# Swaps in a minibinder against a DUF1273 protein

The target is a DUF1273 domain-containing protein from Bacteroidales.

Target sequence: MNYNMNETMAFTGHRSIAPSKAGQIRQNVRKQIKDLYIKGIRFYLCGMALGFDMLAAEEVLALKETLPSLKLIAVIPFTNQSNRWNHRDQERYRKILELADDTIVLSDVYFSGCYLARNDYMISHSAGVVAYFDGSPKGGTFYTIRKARGKGKNILNLFT

Starting binder: DKEKKRKELEKEVKDVAEYLKVSKKAFKEAKEKGDEDKVQENEQLIIYYPAELPMTIIKLEKL

Predicted starting complex, target first:
Amino acid sequence: MNYNMNETMAFTGHRSIAPSKAGQIRQNVRKQIKDLYIKGIRFYLCGMALGFDMLAAEEVLALKETLPSLKLIAVIPFTNQSNRWNHRDQERYRKILELADDTIVLSDVYFSGCYLARNDYMISHSAGVVAYFDGSPKGGTFYTIRKARGKGKNILNLFT
Amino acid sequence: DKEKKRKELEKEVKDVAEYLKVSKKAFKEAKEKGDEDKVQENEQLIIYYPAELPMTIIKLEKL
Repeated sequence: MNYNMNETMAFTGHRSIAPSKAGQIRQNVRKQIKDLYIKGIRFYLCGMALGFDMLAAEEVLALKETLPSLKLIAVIPFTNQSNRWNHRDQERYRKILELADDTIVLSDVYFSGCYLARNDYMISHSAGVVAYFDGSPKGGTFYTIRKARGKGKNILNLFT
Repeated sequence: DKEKKRKELEKEVKDVAEYLKVSKKAFKEAKEKGDEDKVQENEQLIIYYPAELPMTIIKLEKL
């Protein structure tokens, strides 16, 4: 798929979402996608990790029915990223990938650094980041946001 | 100015060292709990954070 970086945002967020907060987070993601669509954003890069990534991917897919130019691009660090997840999460992952507009697989095999390489790819190919990040200076989301800021990318954090 | 930039780079070195320490602690805790996702996440951070330091040090030397 050919896409314009200036019309593209990437998702990054925590791998664990409290069930009691999921509904509000979905509403916030949906509102942000609609606002960005008005501003010309058409493409969303998603790393398809557990938690925020898949939640946000599902909201993009739902909005495609009313926002026809909206596209979801899965960016996968290695073939079979979900193999070690529980069955329910594997099924959710597979279902999202079936409906995605494109899938980019960066490596055929796992290697040390593949998750961060996937995040670097998404940051380099987007105008900014839609994030779900509690501000704690730890974990991969913090690393990704720190890198995005270092590259001057816009950060739209949905955590409240 | 050069002094402000020097302090920013020195803070970056200190901050990266702290992020590495936090990642190592999180790695050990994740292994004890059997949380494979967090094991993999922190393993990569343990590799990536130290890799940033040589570039920051080079920038400091040029000041």

All structures and binding outcomes here are computed predictions, not measurements.

## p.Val22Gln, p.Glu41Asn, p.Leu45Val and p.Tyr48Val

The starting binder is the first template, or running best, and has no reliable pose to read contacts from. What comes of swapping its Val22 in helix 1 and three helix 2 residues?

Prediction: The variant underperforms in silico and is dropped. It also lacks a reliable pose, so contacts cannot explain the loss.

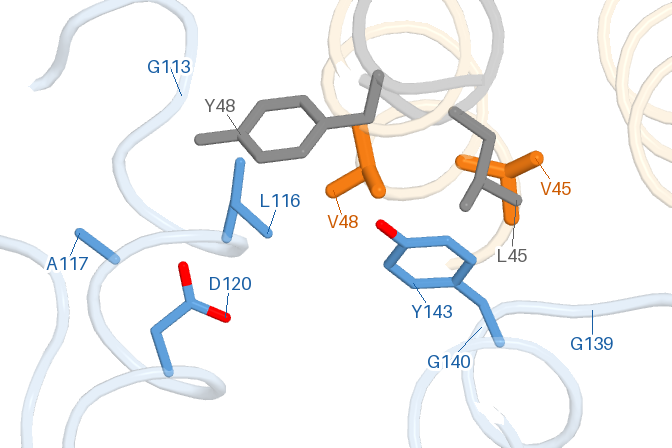
Binder swaps p.Tyr48Val and p.Leu45Val (old side chains gray, new orange) with target Leu116, Gly139 and Tyr143 (blue). Dashes in these pictures mark polar contacts in a single prediction; the text goes by what most predictions agree on, which may be fewer bonds.

## p.Tyr48His

What if only binder Tyr48, in helix 2 with unknown contacts, becomes histidine?

Prediction: Modelled binding is about level, and the template stays. His48 does settle against target Leu116 and Tyr143, but with no overall advantage.

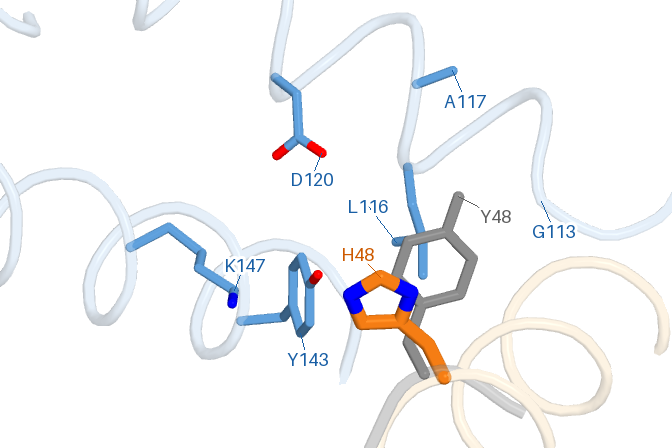
Binder p.Tyr48His with target Leu116, Asp120 and Tyr143.

## p.Ala26Glu

Binder Ala26, in helix 1, likewise has no assignable partner. What does glutamate do here?

Prediction: The swap is predicted to improve binding and enters the template. Glu26 lies against target Lys138 and forms a salt bridge with it, a charge pairing that probably helps fix the binder's position.

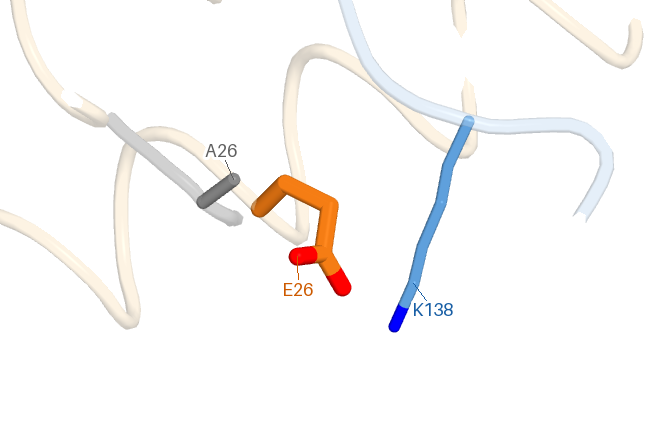
Binder p.Ala26Glu with target Lys138.

## p.Tyr48His alongside Glu26

Binder Tyr48 now touches target Gly113, Leu116 and Tyr143, hydrogen bonding to the Gly113 backbone. How does histidine compare?

Prediction: Little changes in silico, so tyrosine stays. His48 keeps Leu116 and Tyr143 but loses Gly113. New contacts, binder Tyr19 with target Pro137 and binder Gln40 with target Tyr110, may compensate.

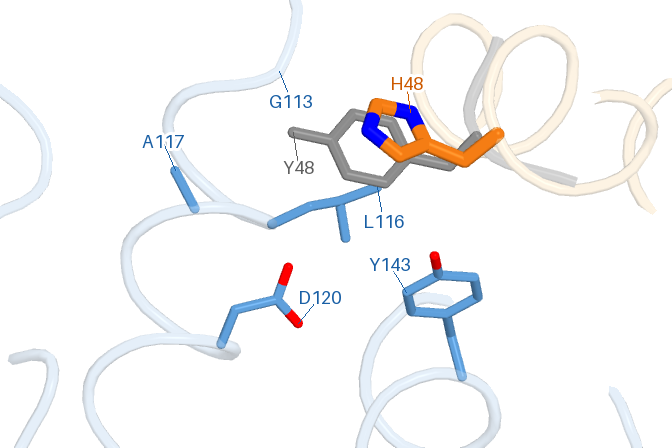
Binder p.Tyr48His with target Gly113, Leu116 and Tyr143.

## p.Glu12Tyr, p.Gln44Leu, p.Leu45Phe and p.Tyr49Met

Binder Glu12, in helix 1, grazes target Arg146. In helix 2, Gln44 hydrogen bonds to the target backbone at Tyr115 and Leu116, Leu45 meets target Leu116, Gly139 and Tyr143, and Tyr49 shares Tyr143. What if all four change?

Prediction: A large predicted loss follows, with no dependable pose. Leucine cannot make glutamine's side-chain hydrogen bonds, though no single swap can be blamed.

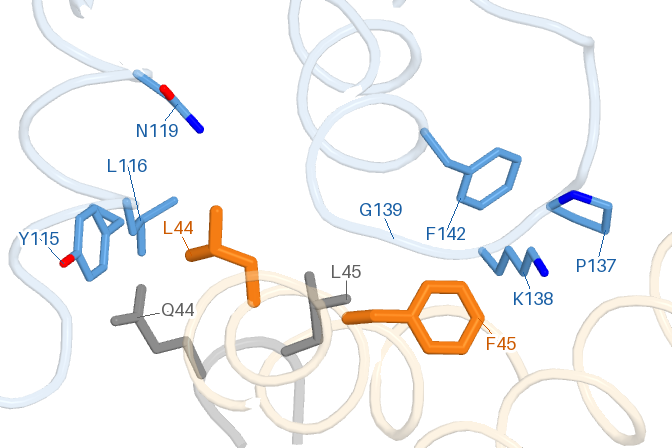
Binder p.Gln44Leu and p.Leu45Phe with target Tyr115, Leu116, Gly139 and Phe142.

## p.Tyr19Lys and p.Asp37Met

Binder Tyr19 (helix 1) rests on target Phe142 and Arg146, while binder Asp37 (helix 2) forms a salt bridge with target Arg15. How do lysine and methionine fare?

Prediction: They are predicted to impair binding severely, leaving the placement uncertain. Lysine may repel Arg146 and methionine cannot pair charges; either could matter.

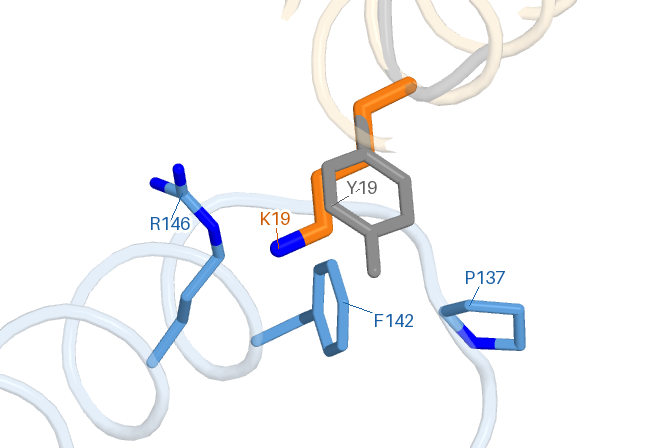
Binder p.Tyr19Lys, overlaid on the template's pose, with target Pro137, Phe142 and Arg146.

## p.Asp37Glu and p.Tyr49Phe

Binder Asp37 pairs with target Arg15, and binder Tyr49 touches target Tyr143. What follows from lengthening the acid and removing the tyrosine's hydroxyl?

Prediction: The variant underperforms badly in silico and has no settled pose. The acid's reach or the hydroxyl may be important, but their effects cannot be separated.

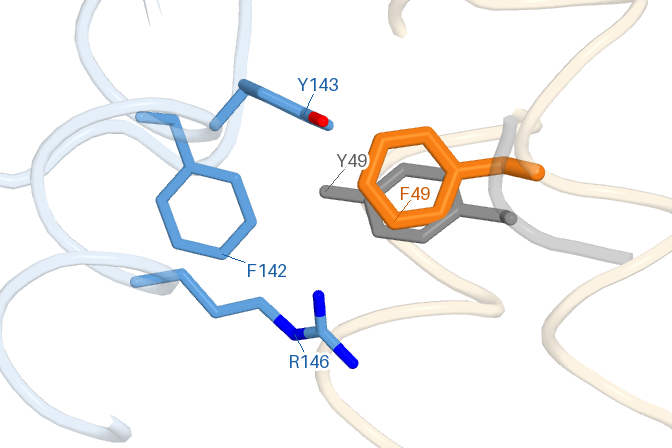
Binder p.Tyr49Phe with target Phe142, Tyr143 and Arg146.

## p.Glu36Met, p.Gln44Met, p.Leu45Val and p.Glu52His

In binder helix 2, Glu36 forms a salt bridge with target Arg84, as Glu52 does with target Arg146 and Lys147. Binder Gln44 and Leu45 both contact target Leu116, among others. What does replacing all four do?

Prediction: The predicted loss is large, and no clear pose remains. Giving up two acids, glutamine's backbone hydrogen bonds and some nonpolar bulk could all contribute.

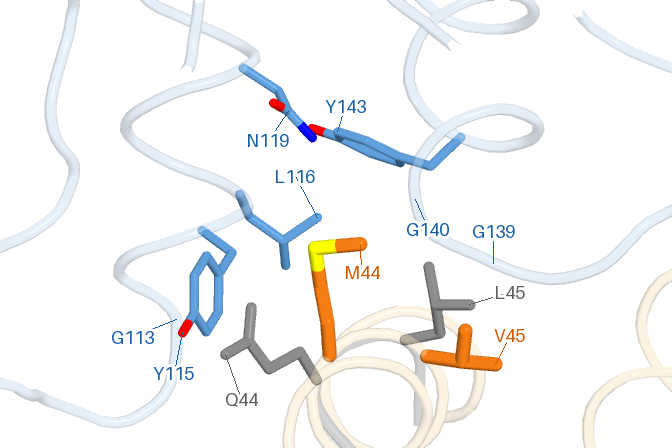
Binder p.Gln44Met and p.Leu45Val with target Tyr115, Leu116 and Tyr143.

## p.Glu26Arg

Binder Glu26 pairs with target Lys138. What happens when its charge is reversed?

Prediction: Arginine is predicted to impair binding sharply, and the pose becomes unreliable. It probably turns attraction to Lys138 into repulsion.

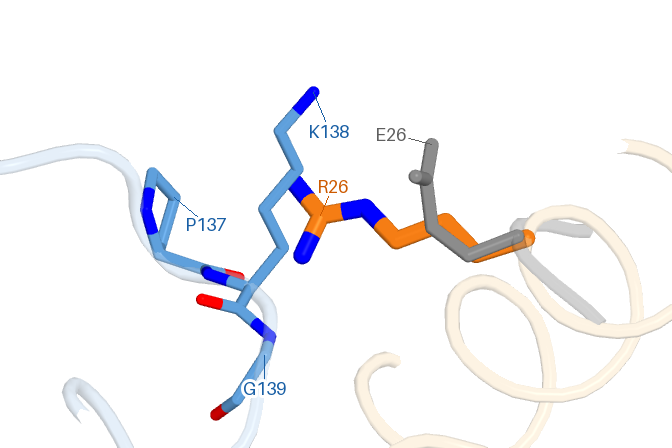
Binder p.Glu26Arg, overlaid on the template's pose, with target Pro137, Lys138 and Gly139.

## p.Glu12Tyr and p.Glu26Gln

Binder Glu12 brushes target Arg146, and binder Glu26 bridges to target Lys138. What if both become neutral?

Prediction: The result is a large predicted loss without a trustworthy pose. A missing Lys138 salt bridge would fit the earlier results at position 26, though Tyr12 may share the blame.

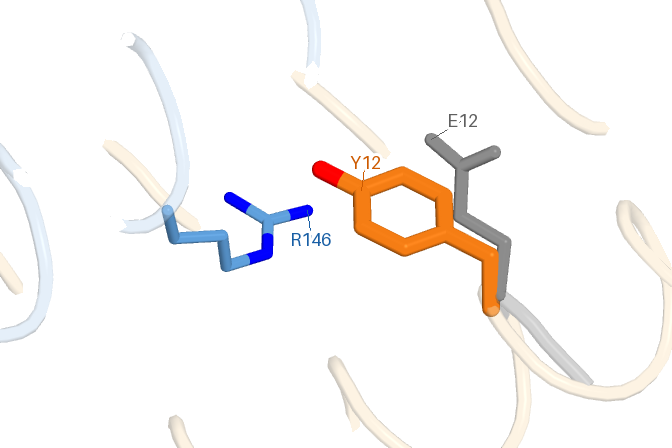
Binder p.Glu12Tyr, overlaid on the template's pose, with target Arg146.

## p.Ile58Glu

Binder Ile58, late in helix 2, has no lasting target contact. Does an acid here change anything?

Prediction: Computed binding is essentially unchanged, and the swap is not kept. Glu58 finds no regular partner either, which likely explains the indifference.

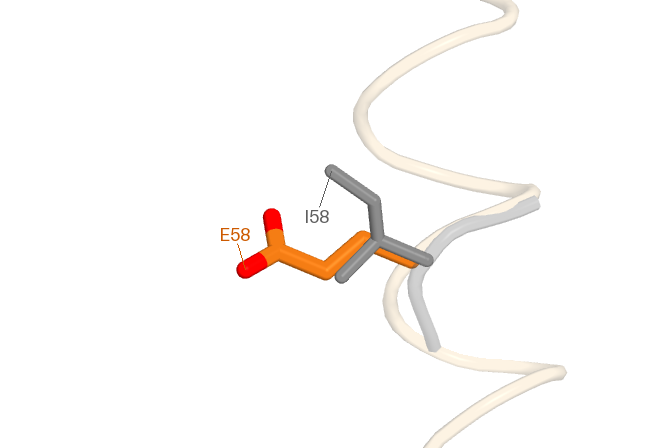
Binder p.Ile58Glu, with no target residue near enough to draw.

## p.Glu26Ser, p.Gln40Val, p.Gln44Val and p.Tyr48Ile

Binder Glu26 pairs with target Lys138, and Gln40 in helix 2 skims target Arg84, Tyr110 and Tyr115. Binder Gln44 and Tyr48 hydrogen bond to the target's backbone. How do shorter side chains perform?

Prediction: They underperform heavily in silico, with no convincing placement. These residues cannot reproduce the salt bridge or those hydrogen bonds, a plausible joint cause.

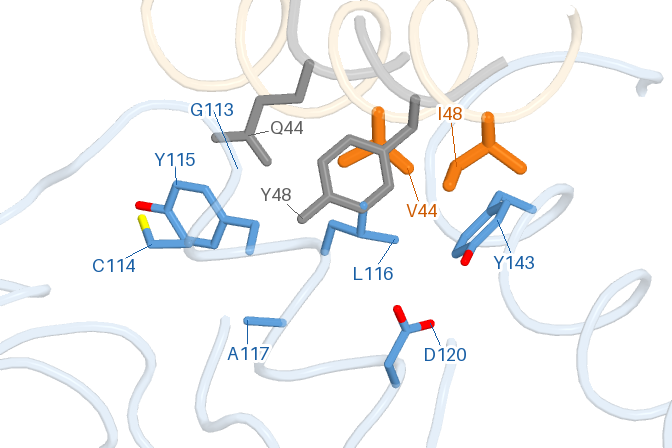
Binder p.Gln44Val and p.Tyr48Ile with target Gly113, Tyr115, Leu116 and Tyr143.

## p.Val22Glu

Binder Val22, one turn from Glu26, lightly touches target Pro137 and Lys138. What does another acid bring?

Prediction: It brings a predicted loss and an uncertain pose. Despite the nearby lysine, this spot beside proline may suit a small nonpolar group better.

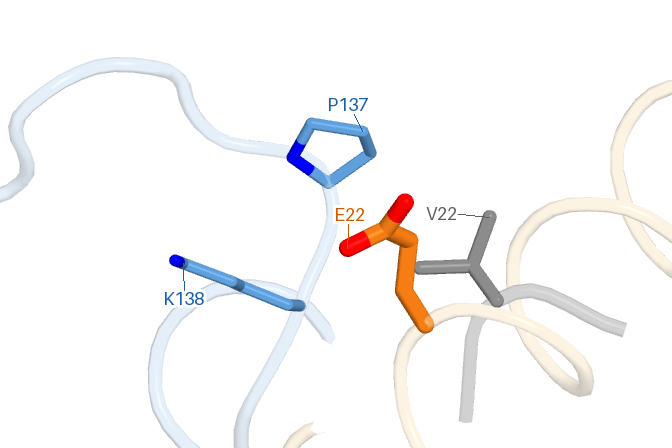
Binder p.Val22Glu with target Pro137 and Lys138.

## p.Glu41Leu

Binder Glu41, in helix 2, lies on target Gly139 and Gly140 and hydrogen bonds to the latter's backbone. How does leucine fare there?

Prediction: The predicted gain is large, and this variant becomes the template. Leu41 keeps both glycines and adds target Tyr115, suggesting that nonpolar packing suits this patch better than a charge stripped of water.

Elsewhere, binder Tyr19 gains target Pro137, binder Gln40 gains target Tyr110, and binder Asp37 hydrogen bonds to target Trp85. Binder Glu26 loses its salt bridge, and binder Tyr48 lets go of target Gly113.

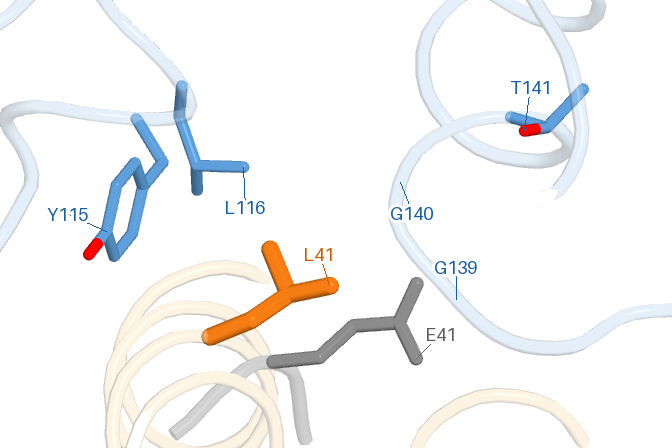
Binder p.Glu41Leu with target Tyr115, Gly139 and Gly140.

## p.Glu36Ile and p.Gln44Glu

Binder Glu36 now leans on target Arg84, while binder Gln44 hydrogen bonds to target Tyr110 and the backbone from Gly113 to Tyr115. What if the first loses its charge and the second acquires one?

Prediction: The variant outperforms the template in silico and replaces it. Ile36 still meets Arg84, while Glu44 adds packing against target Tyr110 and a hydrogen bond to the target's Leu116 backbone. A carboxylate plausibly suits this run of backbone NH groups, although neither swap is tested alone. Binder Gln40 and Tyr48 lose hydrogen bonds to target Tyr115 and Lys147, respectively.

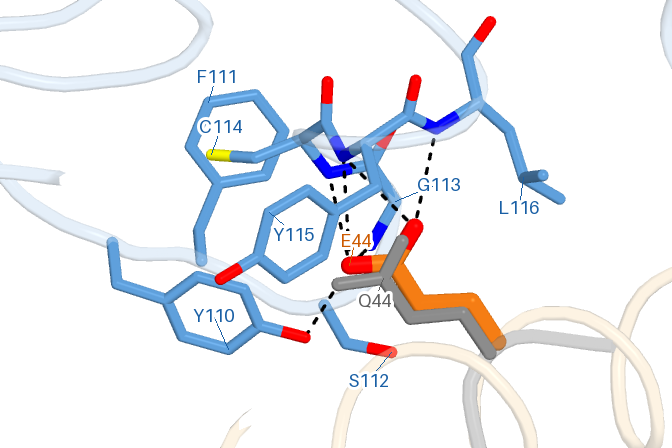
Binder p.Gln44Glu with target residues Tyr110 through Leu116.

## p.Glu32Gly, p.Lys38Met, p.Tyr48His and p.Lys62Asn

Binder Glu32 (helix 1), Lys38 and Lys62 (both helix 2) lack consistent target contacts, while binder Tyr48 sits on target Leu116 and Tyr143. What do these four swaps do together?

Prediction: They are predicted to improve binding, and all are kept. Met38 reaches target Arg15, His48 retains both partners, and Gly32 and Asn62 have no stable contacts. Trading a positive charge for packing beside Arg15 may help, but its share is unknown.

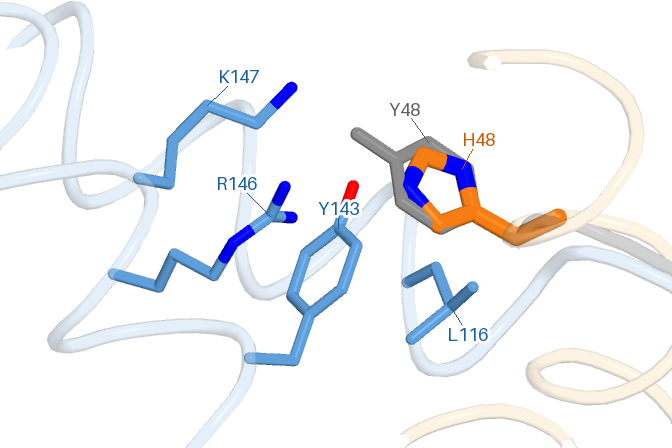
Binder p.Tyr48His with target Leu116, Tyr143, Arg146 and Lys147.

## What does this target want from a binder?

The last variant is the best overall, far outperforming the start in silico, with a confidently modelled interface.

Final binder: DKEKKRKELEKEVKDVAEYLKVSKKEFKEAKGKGDIDMVQLNEELIIHYPAELPMTIIKLENL

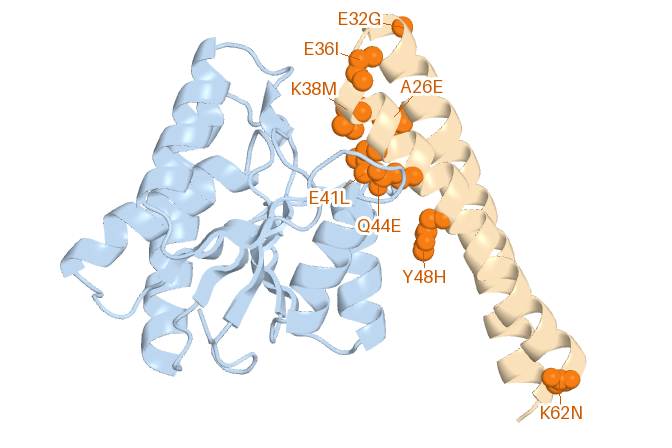
The final complex, with the target pale blue, the binder pale orange and side chains that differ from the start as orange spheres.

The predictions favor an interface carried mainly by binder helix 2. At its center, Glu44 accepts hydrogen bonds from target Tyr110 and the backbone from Gly113 to Leu116. Nonpolar binder Leu41 and Leu45 cover target Tyr115, Leu116, Gly139, Gly140 and Tyr143, beside a ring at binder position 48, where tyrosine and histidine fare similarly.

Around that center, they favor acids facing basic residues: binder Asp37 with target Arg15 and Arg84, binder Glu52 with target Arg146, and binder Glu26 with target Lys138, though this last pair ends up only packing. Binder Ile36 and Met38 rest against target Arg84 and Arg15, while aromatic Tyr19 and small, nonpolar Val22 on binder helix 1 meet target Pro137.

The predictions argue against a positive charge at binder position 26 or an acid at 22. Less certainly, because the swaps come in groups, they disfavor nonpolar residues at 44 and replacing binder Tyr19, Asp37, Leu45 or Tyr49.